# Fitting a nanobody to an ArnR1-like winged helix protein

The surface this nanobody covers is mostly one helix near the C-terminus of its target, an ArnR1-like winged helix-turn-helix domain-containing protein from a Candidatus Bathyarchaeota archaeon. Hydrophobic side chains run along it, flanked by charged ones.

Target sequence: MNSLRRQVRSRLSIIRDVLKCVKDEGKAPITRIMYGSRIPYDRLEPLLNELISKNILKRIENNGRKYYIITEKGNKLLNEIERFKNVLEKLGLEI

Starting nanobody: QVQLVESGGGLVQAGGSLRLSCAVSGRTESPYLLGWFRQAPGKEREFVAGIGEDFGITYVADSAKGRFTISRDNAKNSVYLQMDSLKPEDTALYYCAAIKIYDSGTGGYYGEEIYWGQGTQVTVSS

The two are predicted to dock like this:
Amino acid sequence: MNSLRRQVRSRLSIIRDVLKCVKDEGKAPITRIMYGSRIPYDRLEPLLNELISKNILKRIENNGRKYYIITEKGNKLLNEIERFKNVLEKLGLEI
Amino acid sequence: QVQLVESGGGLVQAGGSLRLSCAVSGRTESPYLLGWFRQAPGKEREFVAGIGEDFGITYVADSAKGRFTISRDNAKNSVYLQMDSLKPEDTALYYCAAIKIYDSGTGGYYGEEIYWGQGTQVTVSS
């Protein structure tokens, strides 16, 4: 039997982990997101910028510190990702 | 119900392209995942690509990644599978599927129903 570990973490799964982390924190600094998503800064920052450009996340600044919050659009996206992953997992597919 | 009609299959030489179409009707207001599966002779049916209805999130199986693209046209209630760089191992009966999602509205997923089309044959010659 082939190991399910050979089905690598998809970009969809990465986005889900980032959005879930930000949602759970309420507002999250990048270091918290790096920990929660297990993505290094060099790969995470471009993704965050893309999500901001699509109004999925919003960046705010407090005393020179940057925080990320999930938008209404971002919550709806997270819900669609969760439905997608749940269905495919029940069909025996890992994302 | 949900009805799915596939088209666009056929015979093509390796390296060629085909575009499959699936007309979807009879959907309810529940969220759906739409997608394509395939079954080669003597093999199990396998997932090829899927697309979500709200944001159009897509996933393409590793065997087709970079070669196949799933898309949709809401005005025509249709889902498409663009298949490029076809190989003989892509030969299969391709099924459109509509997966009706049951959840509590805020991520409380508790079930699904799968509706299948009749399939369209894709044959890739070497």

All structures and binding effects here are computed, and none has been tested experimentally. Each design mutates the parent, meaning the best binder so far, and replaces it only by scoring above it. Numbering is sequential along each chain and follows no antibody scheme.

## What does I101K do?

It is predicted to bind worse. Binder I101, in CDR3, rests against target R83 and V87, and with lysine the nanobody has no reliable placement. A positive charge probably sits poorly beside that arginine.

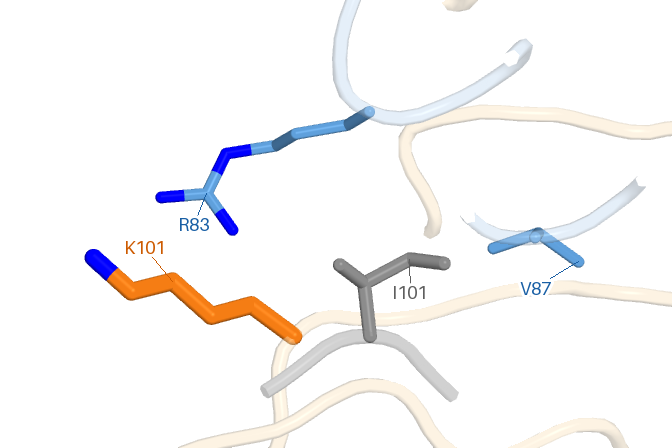
I101K, with the old side chain in gray, the new one in orange and target R83 and V87 in blue. These views use one predicted model apiece and draw its polar contacts as dashes; the text follows the consensus of the predictions, so the two can differ.

## How does G52E+I114L fare?

This design scores below the parent, and its binding mode is uncertain. Binder G52 in CDR2 grazes target E80 and F84, while binder I114 in CDR3 meets target L91. Glutamate may bring crowding and charge repulsion, though the two mutations cannot be separated here.

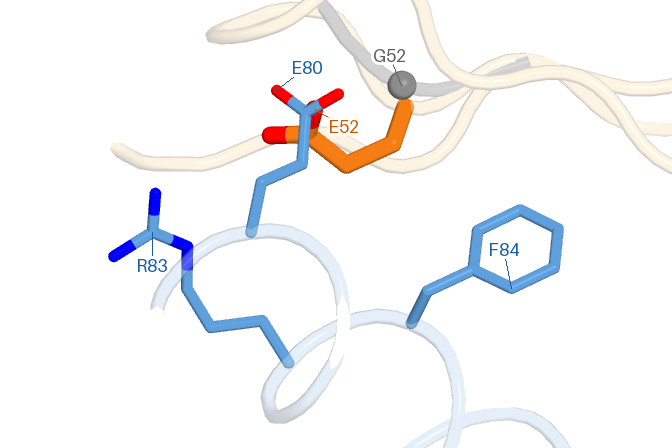
G52E overlaid on the parent's pose, near target E80, R83 and F84.

## What about T58V+I101M?

Predicted binding is worse, with no dependable pose. Binder T58 in CDR2 only brushes target F84, so suspicion falls on replacing the branched isoleucine against target R83 and V87 with flexible methionine.

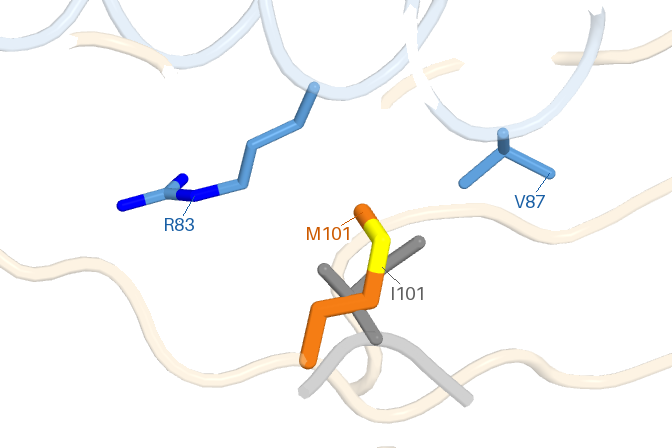
I101M beside target R83 and V87.

## Does I114V matter?

It scores about level with the parent and is not kept. The shorter valine loses steady contact with target L91, suggesting that this contact contributes little.

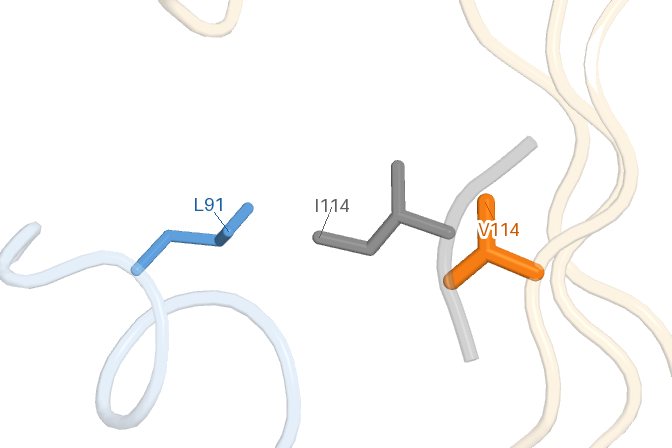
I114V beside target L91.

## What comes of Y32R+I51T+I114F?

The trio is predicted to bind better and becomes the parent. In CDR1, binder R32 lies against target R83 despite their like charges, where tyrosine had no steady partner. Binder position 51 in CDR2 skims target F84 before and after, and binder F114 trades packing on target L91 for a light touch on V87. These contacts do not readily explain the gain.

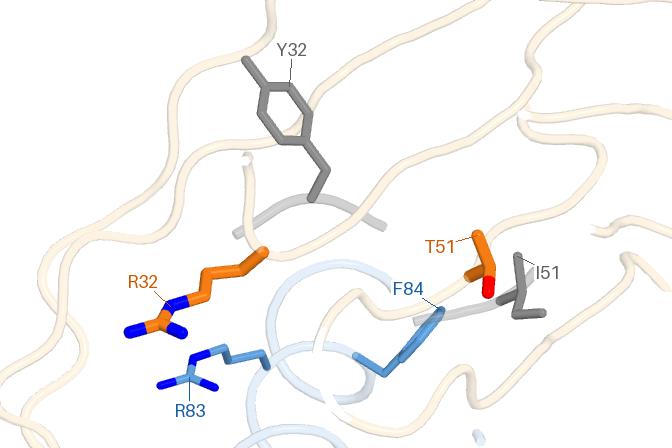
Y32R and I51T with target R83 and F84.

## Where does F55G+Y59K+F114V land?

It lands far below the parent, without a trustworthy pose. In the parent's CDR2, F55 lies across target K73, K76, L77 and E80, while binder Y59 covers target F84, L88 and I95. Losing both rings probably matters more than losing binder F114's glancing contact with target V87.

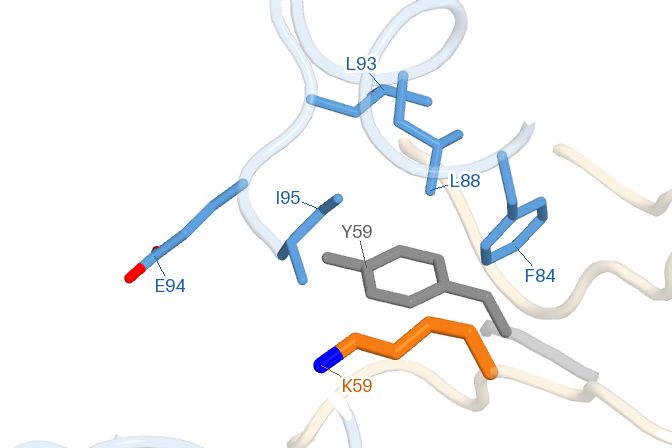
Y59K among target F84, L88, E94 and I95.

## And F55T+Y59E?

This pair is predicted to bind far worse, and no convincing complex emerges. The same two rings go, this time with binder F114 intact. Threonine is probably too small to replace phenylalanine, and glutamate ill suited to a hydrophobic patch, but neither is tested alone.

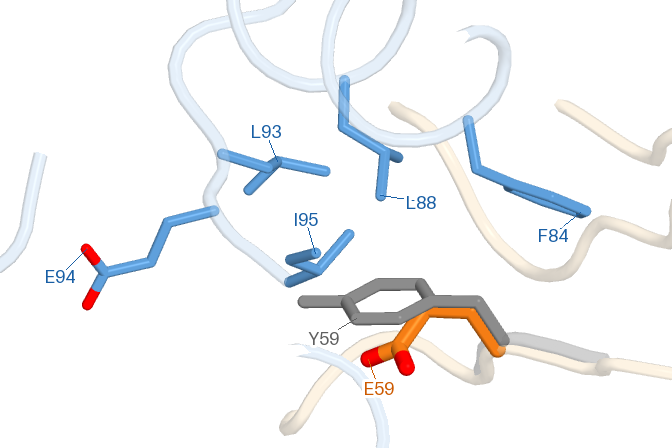
Y59E overlaid on the parent's pose, near target F84, L88 and I95.

## What changes with D54E?

Predicted binding is about the same, so the parent stays. Binder D54 in CDR2 forms a salt bridge with target R83. Glutamate instead leans on target K76, keeping its backbone hydrogen bond to target E80, while binder I57 loses its own. The new packing may offset these losses.

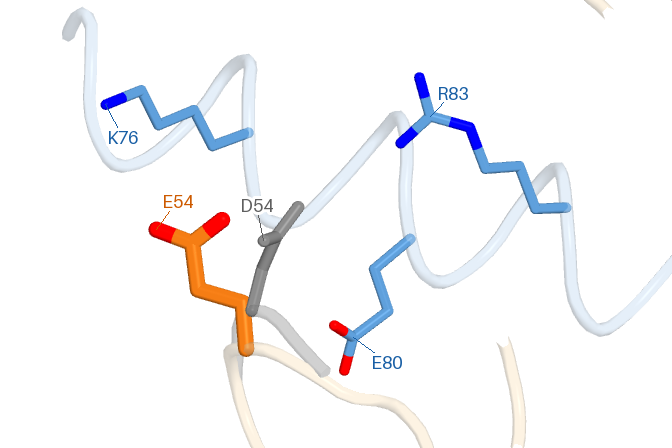
D54E with target K76, E80 and R83.

## How does D103K+E112S compare?

It scores below the parent. In CDR3, binder position 103 loses its salt bridge to target R83, and position 112 retains only a faint contact with target K90. Neighboring contacts rearrange too, but removing two acids that face basic residues is a plausible cost.

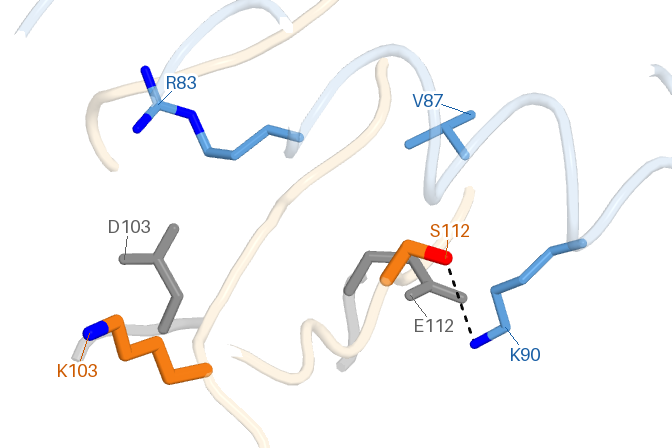
D103K and E112S with target R83, V87 and K90.

## What happens with I57V?

The design is predicted to bind better and is carried forward. In CDR2, valine keeps isoleucine's contacts with target L12, E80 and F84, including the backbone hydrogen bond to E80, but gives up target L77 and I81. A smaller hydrophobic side chain may let the loop settle more comfortably.

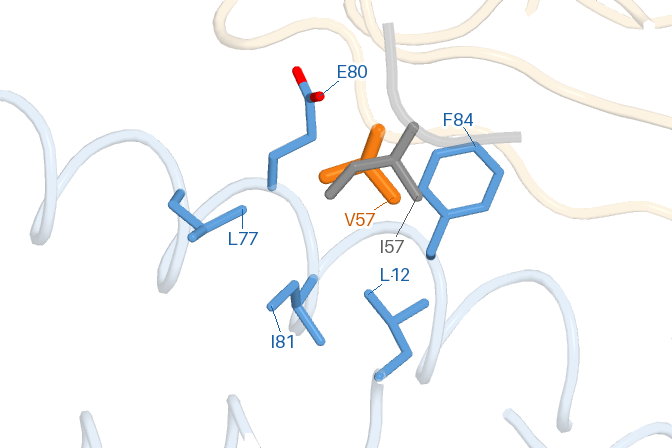
I57V among target L12, L77, E80, I81 and F84.

## What is the effect of G52I?

Predicted binding is far worse. Where glycine sat lightly by target E80 and F84, isoleucine reaches target L12 and the nanobody shifts. Binder L33 loses target V87, binder F47 loses target L88, and binder E53 loses its backbone hydrogen bond to target E80. The original pose seems to leave no room for a bulky side chain here, which also fits G52E.

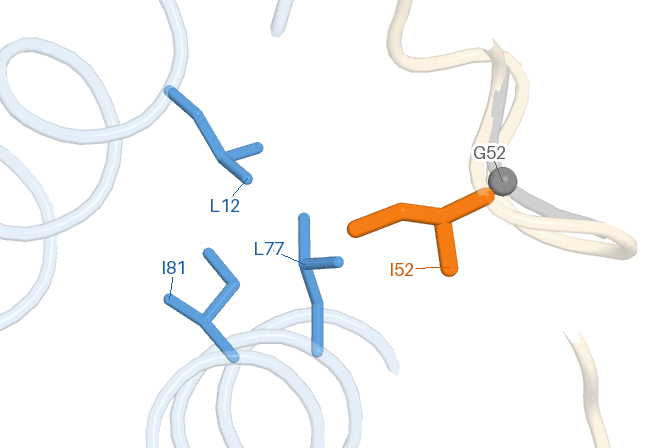
G52I near target L12, L77 and I81, with the parent overlaid on the new pose.

## Does L34V+S104D make a difference?

It roughly ties with the parent and is set aside. Neither binder position, 34 in CDR1 or 104 in CDR3, touches the target consistently before or after.

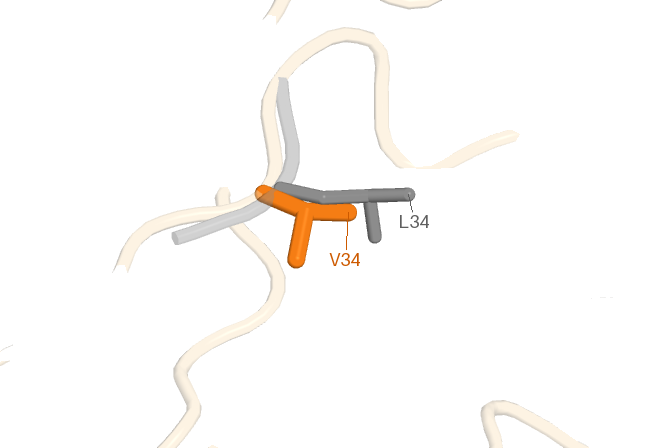
L34V, with no target residue near enough to draw.

## How does L33N+G52I turn out?

It scores far below the parent and cannot be placed with confidence. G52I is already costly alone, and L33N adds a polar amide where a CDR1 leucine sat against target F84 and V87.

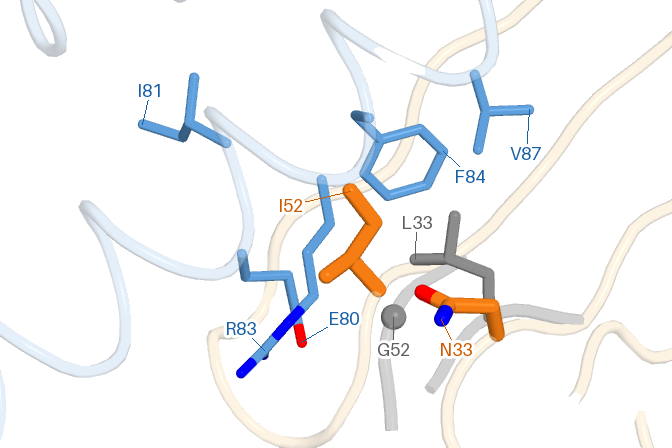
L33N and G52I overlaid on the parent's pose, near target E80, F84 and V87.

## What does Y59F+S104D bring?

This design scores above the parent and replaces it. Binder F59 still covers target F84, L88 and I95, but lacks tyrosine's hydrogen bond to the backbone of target E94, so that bond appears dispensable. Binder D104 has no steady contact, although neighboring G105 gains a backbone hydrogen bond to target N79, and binder E112 now meets target V87. S104D made no clear difference alongside L34V, which points toward Y59F without isolating it.

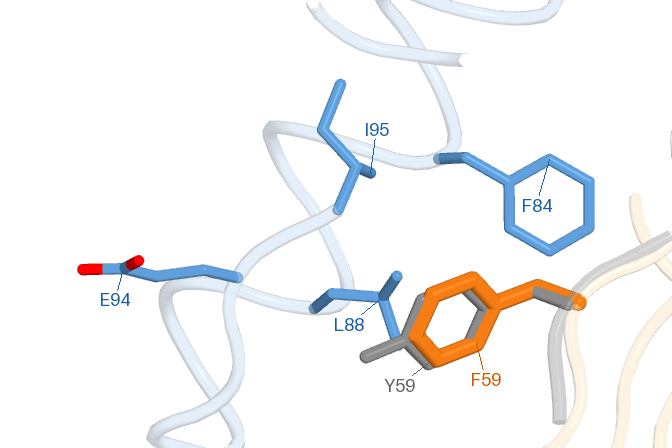
Y59F with target F84, L88, E94 and I95.

## What follows from I101Y+Y109N?

The pair is predicted to bind far worse, leaving the pose unresolved. In the parent's CDR3, I101 contacts target R83 and Y109 contacts target N86. A larger ring may crowd the first site while a short amide underfills the second.

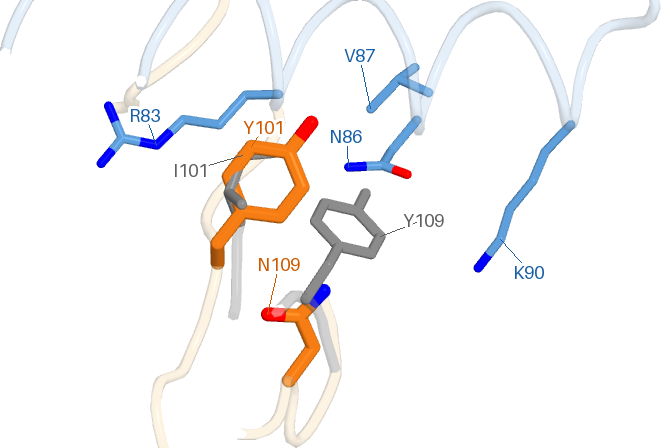
I101Y and Y109N overlaid on the parent's pose, near target R83, N86, V87 and K90.

## What does L33N do alone?

It scores far below the parent, with no credible placement. Binder L33 nestles among target R83, F84 and V87. Asparagine is similar in size but polar, suggesting that this spot needs a hydrophobic side chain.

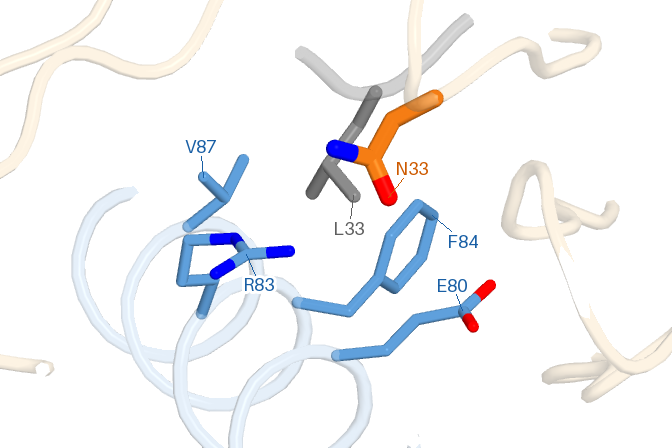
L33N with target E80, R83, F84 and V87.

## And in the combination L33N+E53W+F59Y?

Predicted binding is again far worse, and the pose is uncertain. E53W adds bulk where the binder's CDR2 backbone bonds to target E80, and F59Y restores a previously tolerated tyrosine over target F84, L88 and I95. L33N alone could account for the drop.

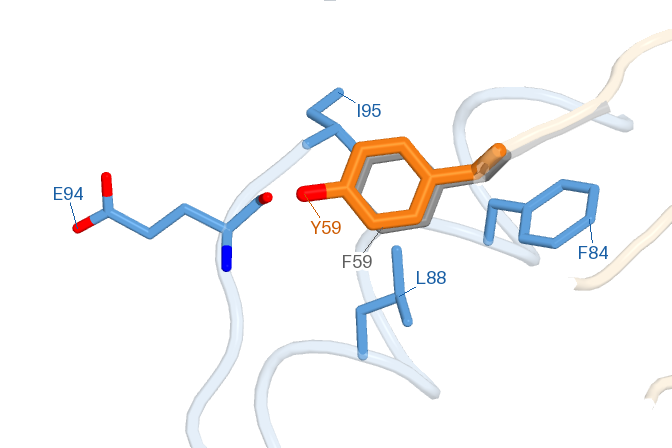
F59Y overlaid on the parent's pose, near target F84, L88, E94 and I95.

## Where does L33I+T106W+Y109K stand?

It scores far below the parent. Binder I33 keeps target F84 and V87 but loses R83. In CDR3, binder W106 loses threonine's slight touch on target K23, binder K109 loses tyrosine's contact with target N86, and binder E112 slips off target V87. The cost may be spread over these losses.

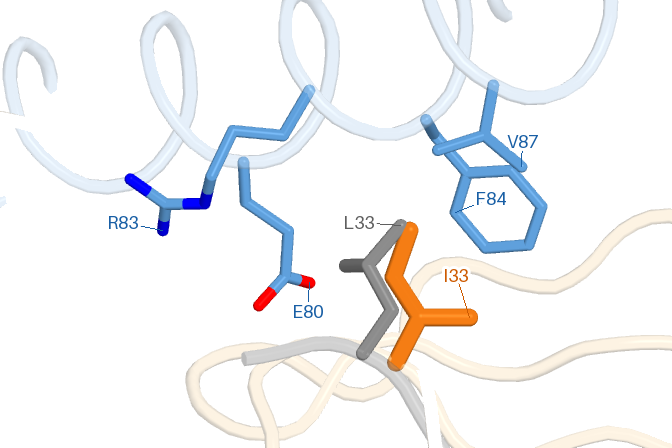
L33I with target E80, R83, F84 and V87.

## How about E53Q+T106N+E112D?

It is predicted to bind far worse. Binder Q53 retains the backbone hydrogen bond to target E80, and binder N106 brushes target N79 as well as K23. Binder D112 keeps the salt bridge to target K90 but no longer reaches V87. Since binder F59 and F114 gain packing, the contacts do not explain so large a fall.

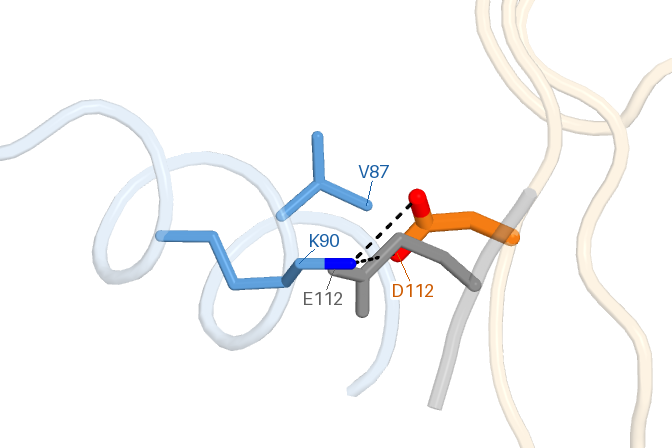
E112D with target V87 and K90.

## What does this target want from a binder?

The best design carries Y32R+I51T+I57V+Y59F+S104D+I114F. It is predicted to bind far better than the starting nanobody, with a confidently modeled interface.

Its sequence: QVQLVESGGGLVQAGGSLRLSCAVSGRTESPRLLGWFRQAPGKEREFVAGTGEDFGVTFVADSAKGRFTISRDNAKNSVYLQMDSLKPEDTALYYCAAIKIYDDGTGGYYGEEFYWGQGTQVTVSS

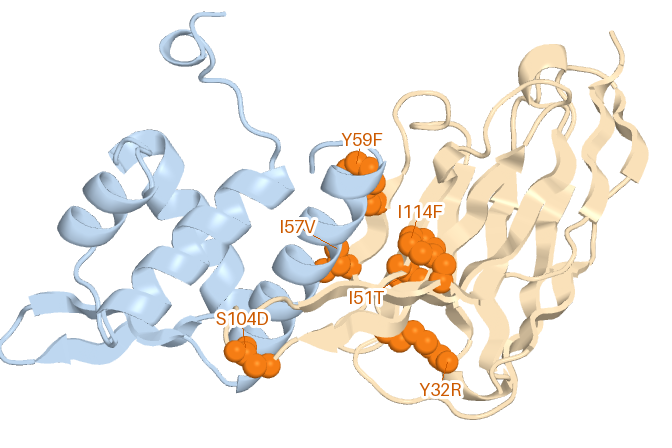
The final complex, with the target in pale blue, the binder in pale orange and the mutated side chains as orange spheres.

The predictions favor hydrophobic cover for target F84, V87, L88 and L91. On the binder, that means leucine at 33, a small valine at 57 and an aromatic ring at 59. Binder I99 and framework F37 and F47 also cover this strip, though they were never varied.

Around target E80, the modeled binder makes backbone hydrogen bonds from CDR2 positions 53 to 57, and the favored designs keep glycine at 52 and phenylalanine at 55. In CDR3, they keep isoleucine at 101 and tyrosine at 109, with the acids D103 and E112 facing target R83 and K90.

On the binder, the clearest predicted liabilities are bulk at 52, a polar residue at 33 and a positive charge at 101. Combined mutations also argue against removing the rings at 55, 59 and 109, or the two CDR3 acids that form salt bridges.